A site built from both β-strands and helices poses a mixed chemical problem. The strands offer backbone hydrogen-bonding groups among small and hydrophobic side chains, while the helices and a nearby loop set aromatic, aliphatic and charged groups close together. A binder must complement enough of this surface to pay for the water it displaces. Here the site belongs to the ESX secretion-associated protein EspG from Pseudonocardiaceae, and the binder is a nanobody (VHH).

Target sequence: MVATLTEVEFDLTWEALGLGERPYPIDVPSFGTTTAEREELRIGVIGSLTAKNLHDGRELDRELEDHLVLLARNDFSLDGLLSVGVPLRVLGVGQGSRSALAVQAGGEVRVGAAGPGGVVAEVAGMLPEVPAGPGNPVTLPKRVFHDAIDAYAAGGFANLEHALNRGGVSGRDLRTVTTLVESARSGGGQVAANAVDRVGRRTRTPVLNWFDTSAGRYLVLTSPQPDGSDWLTIGPVDPQRLAGRIRDLVDGVRA

Starting nanobody: QLQLVESGGGLVQAGGSMRLSCAASGTIFFFEMGWHRQAPGKQRELVAKIWKTSTDYDDSVKGRFTISRDNTKNTVYLQMNSLKVEDTAVYYCAAIGIFLFVEFYWGQGTQVTVSS

Predicted structure:
């Protein structure tokens, strides 16, 4: 079952269950500024949840409660910020055979179990099928890219080109980077996987990041170097390879 | 981190015009900026979006609404002409960053009411 909660319903229900900090990437404010205001909201939320058959006046629906608890405390998770026609904040979690999925969009939070394919399949299935973009991968120092983006913001395209060129990006690579910087985004996203390790610490992977243009999809990878610097590789990625990389994140953090 | 504040809403007669503004607390240069609206009992829907000079509009507002941005003022505008009663909604400014990292920001909204 999928429960659809307003942001105020999510906020007050999370508090009533004593679950602690809201689970990233879900972004719901704390409604009301006084204890009296919060109590009024809590009573109203019980009423609205009862109208939805998610509360019986005394207790929250057991299945919904179990999912919310799992969102707060789990063995692994996949968090995501997805721009897929609309902005989605997604959290998929698992513990043993149990799973839950929360999707925040349009002022609402939908909460339910992950489908039979599991958390990875559910998150990957939210992505539109955008083909790999044309061209070859380009690799450049992360500092060069960031400096070039700052220069672009300050002085437009000519400053972007100058900064890239000064950083050693020229020829085909310069044209590739400048074209991608100038391209309108039709979508994109980022995900990271999390797990509890053998000593009870939660760890989070680096983000896996991509963007969509009218020409296709591109993956952004950060590669640390022995000298402590980072390099970026920006290259085409098709839907199957992207889904596989998402699966690899979760499999890797759980190992 | 980026705060968005809408202004310019209010009551307007059908056939009239109104301009909404969205002031950002920092640079909007790398953000796709947009206006969304939510009528009572309906889902929030995209109205218009802008990346640099490239714009896109919902079919229901094409030819009547114009989105624009001023990066030096970190402000986005929605010029609404030939307003209809069905344009009545809370209008939200949105900033979507999908350049190096994904960032989503929303304003608190401004009410637009179109009376017949």

All structures and binding effects described here are computed, and none comes from experiment. Numbering runs sequentially along each chain and follows no antibody scheme.

In the starting model, the nanobody's CDR3 residues V102 and F104 lie against the target's strands, while F99 and L100 reach its helices. F29 and F30 of CDR1 also meet a helix, and W51 and K52 of CDR2 sit near target residues 182 to 184. Each variant is made from the best design so far, and a substitution is carried forward only if it improves the prediction.

Against the starting design, F104→V is predicted to leave the nanobody a far poorer binder. The phenyl ring spreads over target L81, L82, S83, P87 and R89, whereas valine retains only the P87 contact and the backbone hydrogen bond to R89. Since that bond survives, the loss probably reflects the strand surface left uncovered.

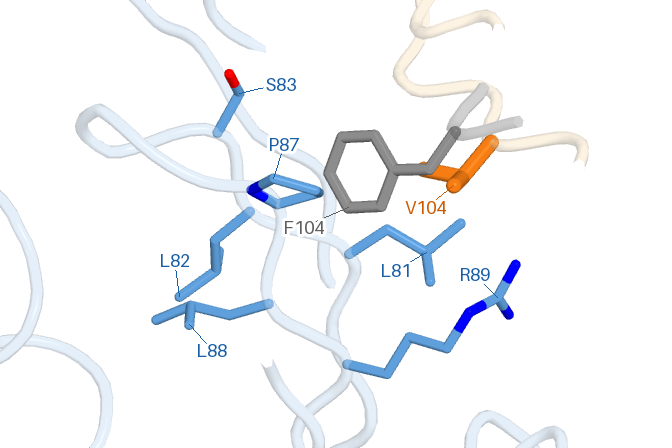
F104→V beside target L81, L82, S83, P87 and R89, with the old side chain gray, the new one orange and target residues blue. Only one of the repeated predictions is pictured each time, with dashes for its possible hydrogen bonds; the text counts only contacts that most of the models share.

For F29→V, predicted binding to the target is about steady. Phenylalanine rests against Y152 and A153 on a target helix, and valine makes no persistent contact. This patch of packing appears to contribute little, and F29 stays.

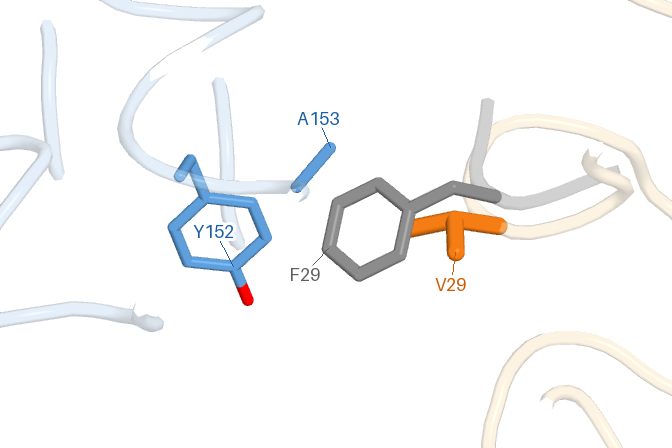
F29→V with target Y152 and A153.

With F29→I, the computed verdict on binding is neutral. Isoleucine preserves the contacts with target Y152 and A153. Elsewhere, binder W51 gains target S183, while binder F30 and F104 lose target A153 and S83 respectively, with no evident net effect.

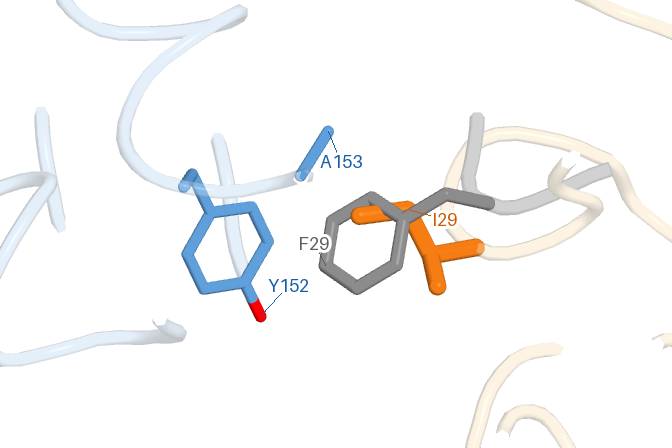
F29→I with target Y152 and A153.

Once F99→Q is introduced, the nanobody is expected to bind neither more tightly nor more weakly. This CDR3 ring contacts target F145, I149, V181 and R185, and glutamine trades that packing for a hydrogen bond to R185. The polar bond may compensate, or the ring may contribute less than its hydrophobic surroundings suggest.

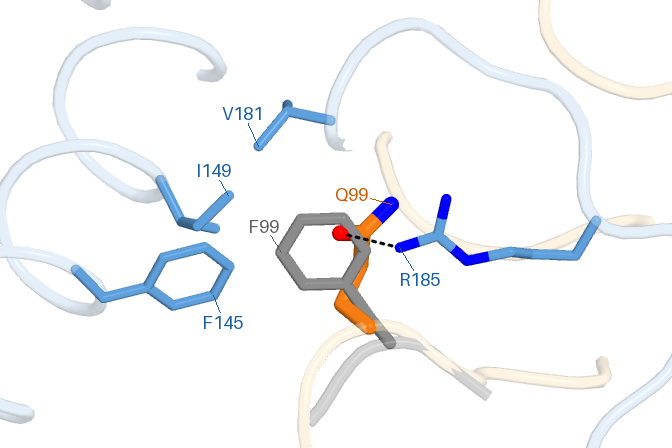
F99→Q among target F145, I149, V181 and R185.

Against the best design so far, still the starting one, K52→A is predicted to leave binding essentially unchanged. The lysine forms a salt bridge with target E182 and a hydrogen bond to Y152, and alanine has no lasting contact. Surface charge pairs often barely repay the cost of shedding water, which may be the case here.

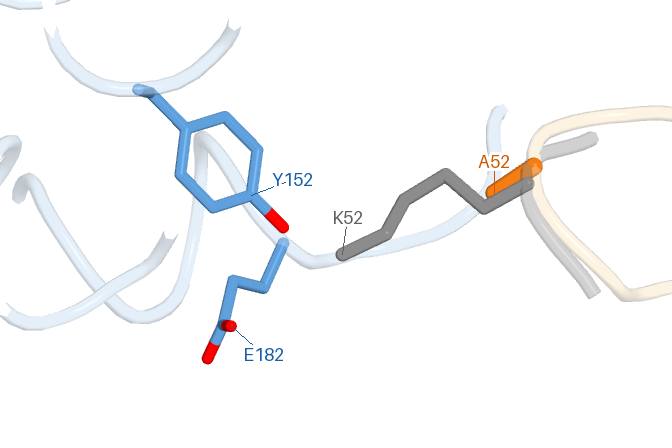
K52→A with target Y152 and E182.

For F104→L, modelled binding is lower. Leucine keeps target L81, P87 and R89, along with the backbone hydrogen bond, but loses L82 and S83. The penalty is milder than for valine, suggesting that this position rewards broad coverage of the strands. F104 is retained.

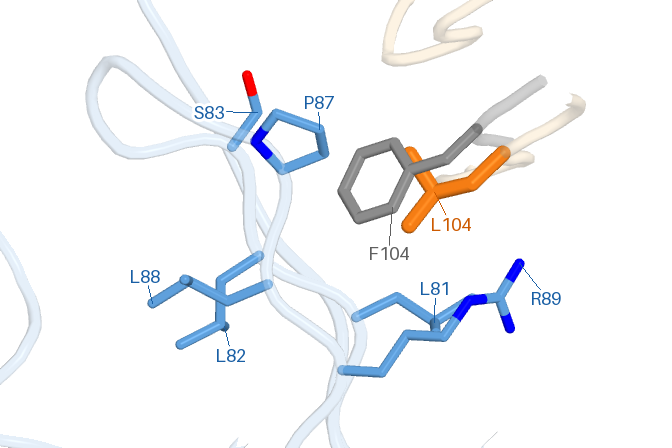
F104→L against target L81, L82, S83, P87 and R89.

In the case of E32→R, the predicted verdict is strongly unfavorable. The CDR1 glutamate only grazes target R185, and with arginine the nanobody cannot be placed on the target with confidence, so no new contacts can be described. A longer, positive side chain near R185 could cause repulsion or crowding, but the original contact is too slight to establish a cause.

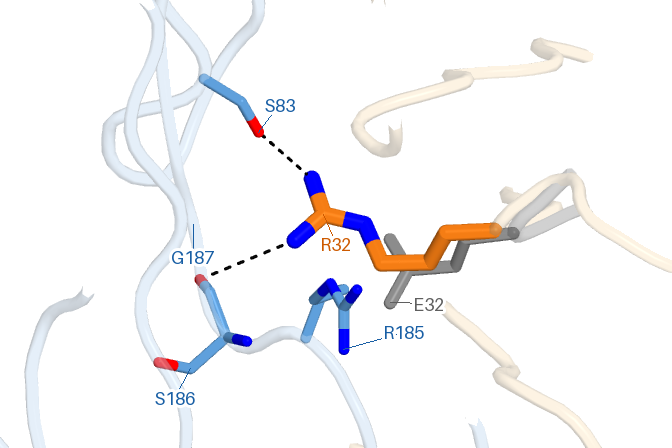
E32→R near target S83, R185, S186 and G187.

Once F29→W is introduced, predicted binding becomes neither tighter nor weaker. The indole meets target Y152 and A153 just as the phenyl ring does. Valine, isoleucine and tryptophan all fare alike here, so the position seems indifferent to the size of a hydrophobic side chain.

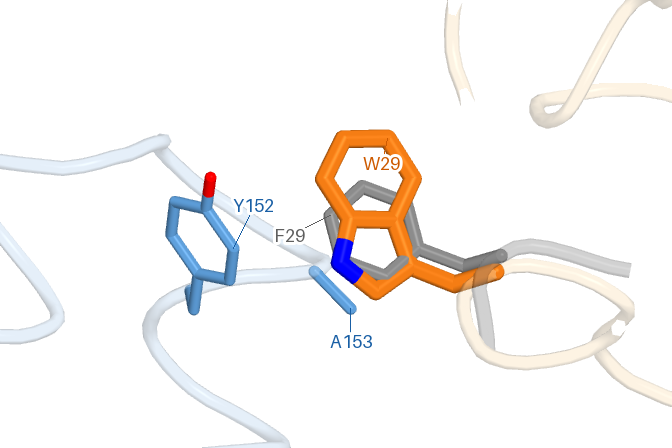
F29→W with target Y152 and A153.

Against the best design so far, F101→P is predicted to make the nanobody a better binder. This CDR3 phenylalanine only brushes target Q190 and N209, and proline only Q190. The larger changes lie elsewhere: neighboring L100 gains target N209 and L232, and binder F30 gains target V181 while losing A153. Proline restricts the backbone and may hold the loop in a shape that seats L100 better. The substitution is carried forward.

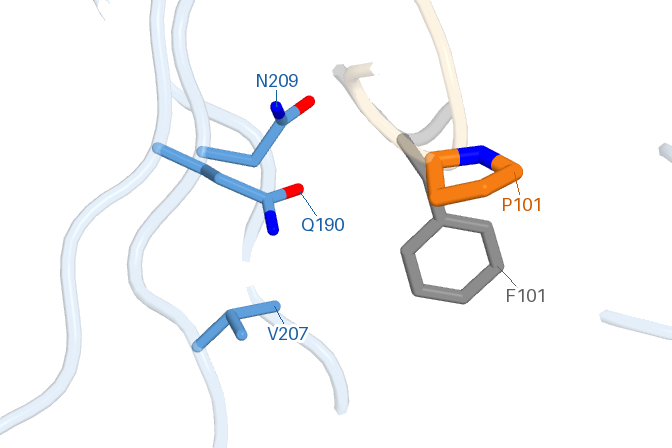
F101→P near target Q190, V207 and N209.

For F30→A, made in the P101 design, computed binding is higher. Phenylalanine here touches target I149, Y152 and V181, while alanine sits against Y152 and A153. Binder F29 gains target G156, and binder W51 gains a hydrogen bond to the backbone of target E182, although I98 and L100 in CDR3 lose target G187 and F145 respectively. Removing the ring plausibly lets CDR1 and CDR2 settle more favorably. A30 is kept alongside P101.

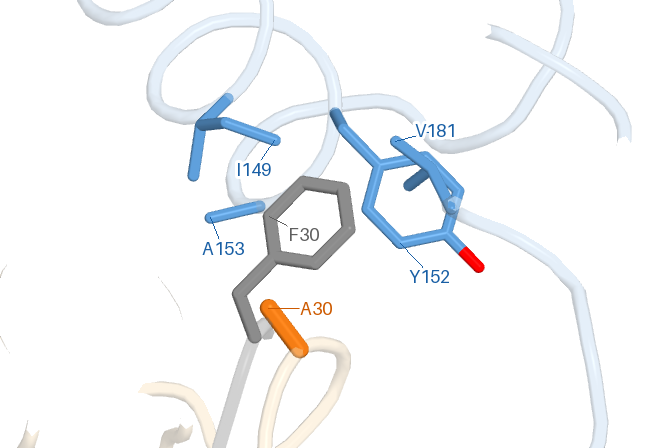
F30→A with target I149, Y152, A153 and V181.

Turning to V102→T, the modelled verdict is strongly unfavorable. Valine fits against target L81, G189 and Q190. Threonine keeps L81, Q190 and the backbone hydrogen bond to Q190, and adds a hydrogen bond to N209, but it loses G189, and binder I98 loses target F211. The two side chains are similar in size, so the likely cost is a hydroxyl replacing a methyl in a snug site, which the new bond does not repay.

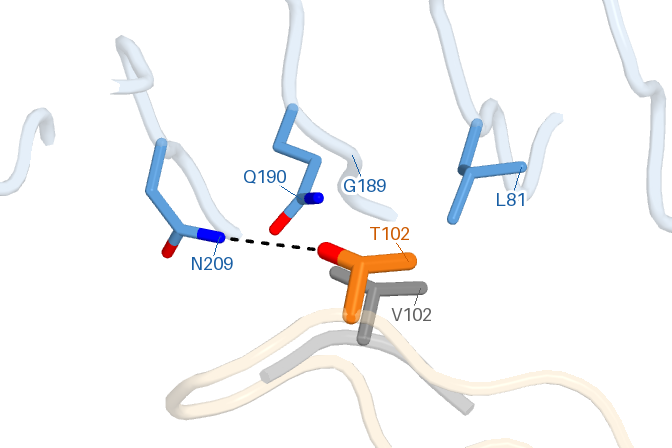
V102→T with target L81, G189, Q190 and N209.

Once A30→V is introduced, the nanobody is predicted to bind about as tightly as before. Valine touches the same target residues as alanine, Y152 and A153. There seems to be room for a small branched side chain but no reward for it, and A30 stays.

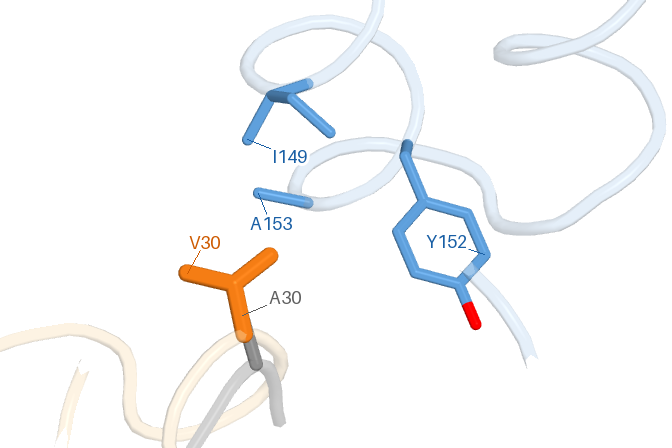
A30→V beside target I149, Y152 and A153.

Against the best design so far, V102→A is predicted to leave a much poorer binder. Alanine still contacts target L81 and Q190 and keeps the backbone hydrogen bond, but it no longer reaches G189. Threonine loses the same contact, so polarity alone cannot explain both results. Together they point to a need for valine's full nonpolar shape against the strand.

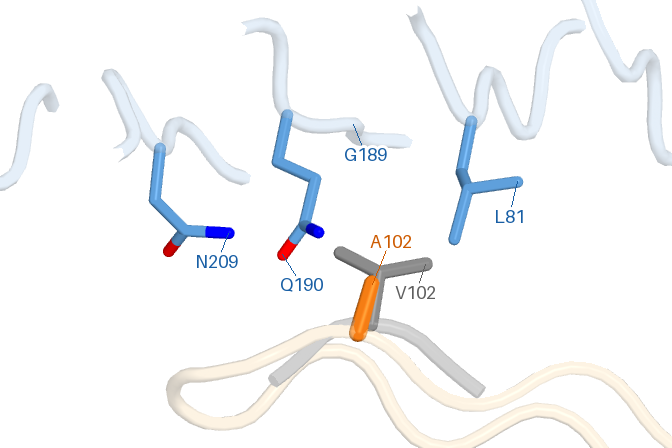
V102→A with target L81, G189, Q190 and N209.

For W51→Y, expected binding holds roughly steady. Tryptophan hydrogen-bonds to the backbone of target E182 and S183 and leans on A184. Tyrosine instead bonds to R185 and the backbone of V181, and lies against S183 and R185. One set of interactions apparently stands in for the other, and W51 is retained.

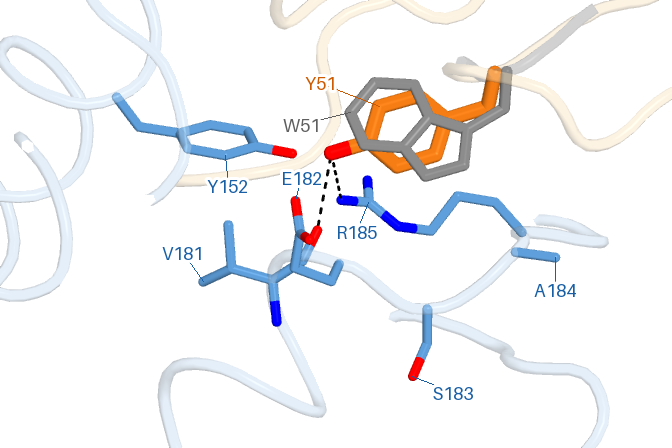
W51→Y near target Y152 and the stretch from V181 to R185.

With I98→Y, the predicted verdict on binding is favorable. This CDR3 isoleucine contacts target R185 and F211. Tyrosine gives up F211 but covers S83, R185, G187 and G188 and hydrogen-bonds to S83, while binder W51 gains packing against target E182. Glycines leave a strand's backbone open to a flat ring, and the serine offers a partner for the hydroxyl. Both features may contribute, though this variant does not separate them. Y98 is kept.

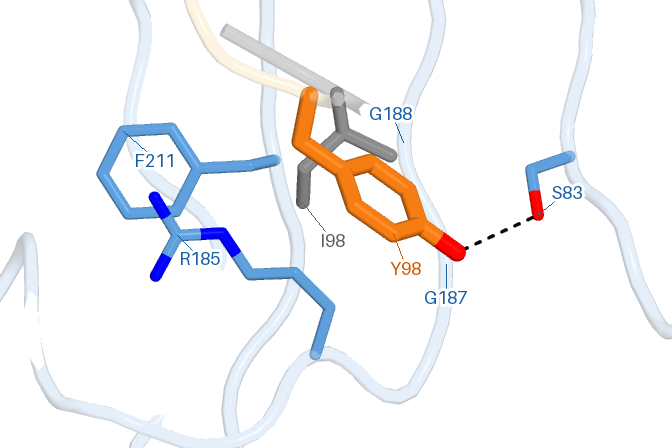
I98→Y with target S83, R185, G187, G188 and F211.

The best design overall carries F30→A/I98→Y/F101→P. It is predicted to bind far better than the start, and its interface is modelled with confidence.

Final nanobody: QLQLVESGGGLVQAGGSMRLSCAASGTIFAFEMGWHRQAPGKQRELVAKIWKTSTDYDDSVKGRFTISRDNTKNTVYLQMNSLKVEDTAVYYCAAIGYFLPVEFYWGQGTQVTVSS

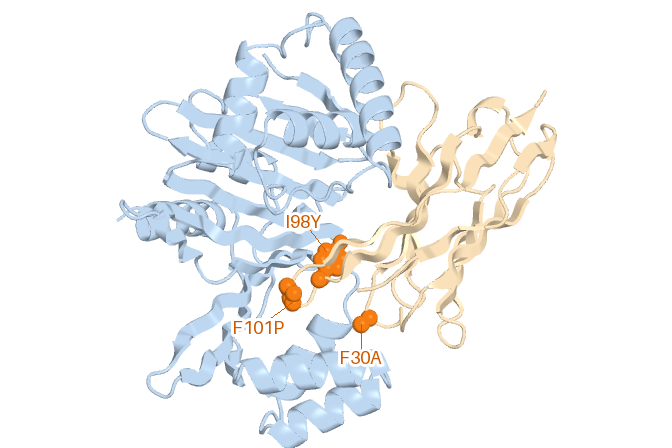
The final complex, with the target pale blue, the binder pale orange and the side chains of F30→A/I98→Y/F101→P as orange spheres.

For this target, the predictions favor a CDR3 that fits closely against the strands. Binder positions 102 and 104 carry the interface, with valine against target L81, G189 and Q190, and phenylalanine across the patch formed by L81, L82, S83, P87 and R89. Their backbone hydrogen bonds persist in variants predicted to bind less well, so the side chains appear decisive. The models also prefer tyrosine at binder position 98, facing target S83, G187 and G188, proline at 101, and a small side chain such as alanine or valine at 30.

Binder positions 29, 51, 52 and 99 tolerate the substitutions tried singly, even where a salt bridge or aromatic packing disappears. What the predictions disfavor is a smaller aliphatic residue at 104, a smaller or more polar one at 102, and arginine in place of the glutamate at 32, close to target R185.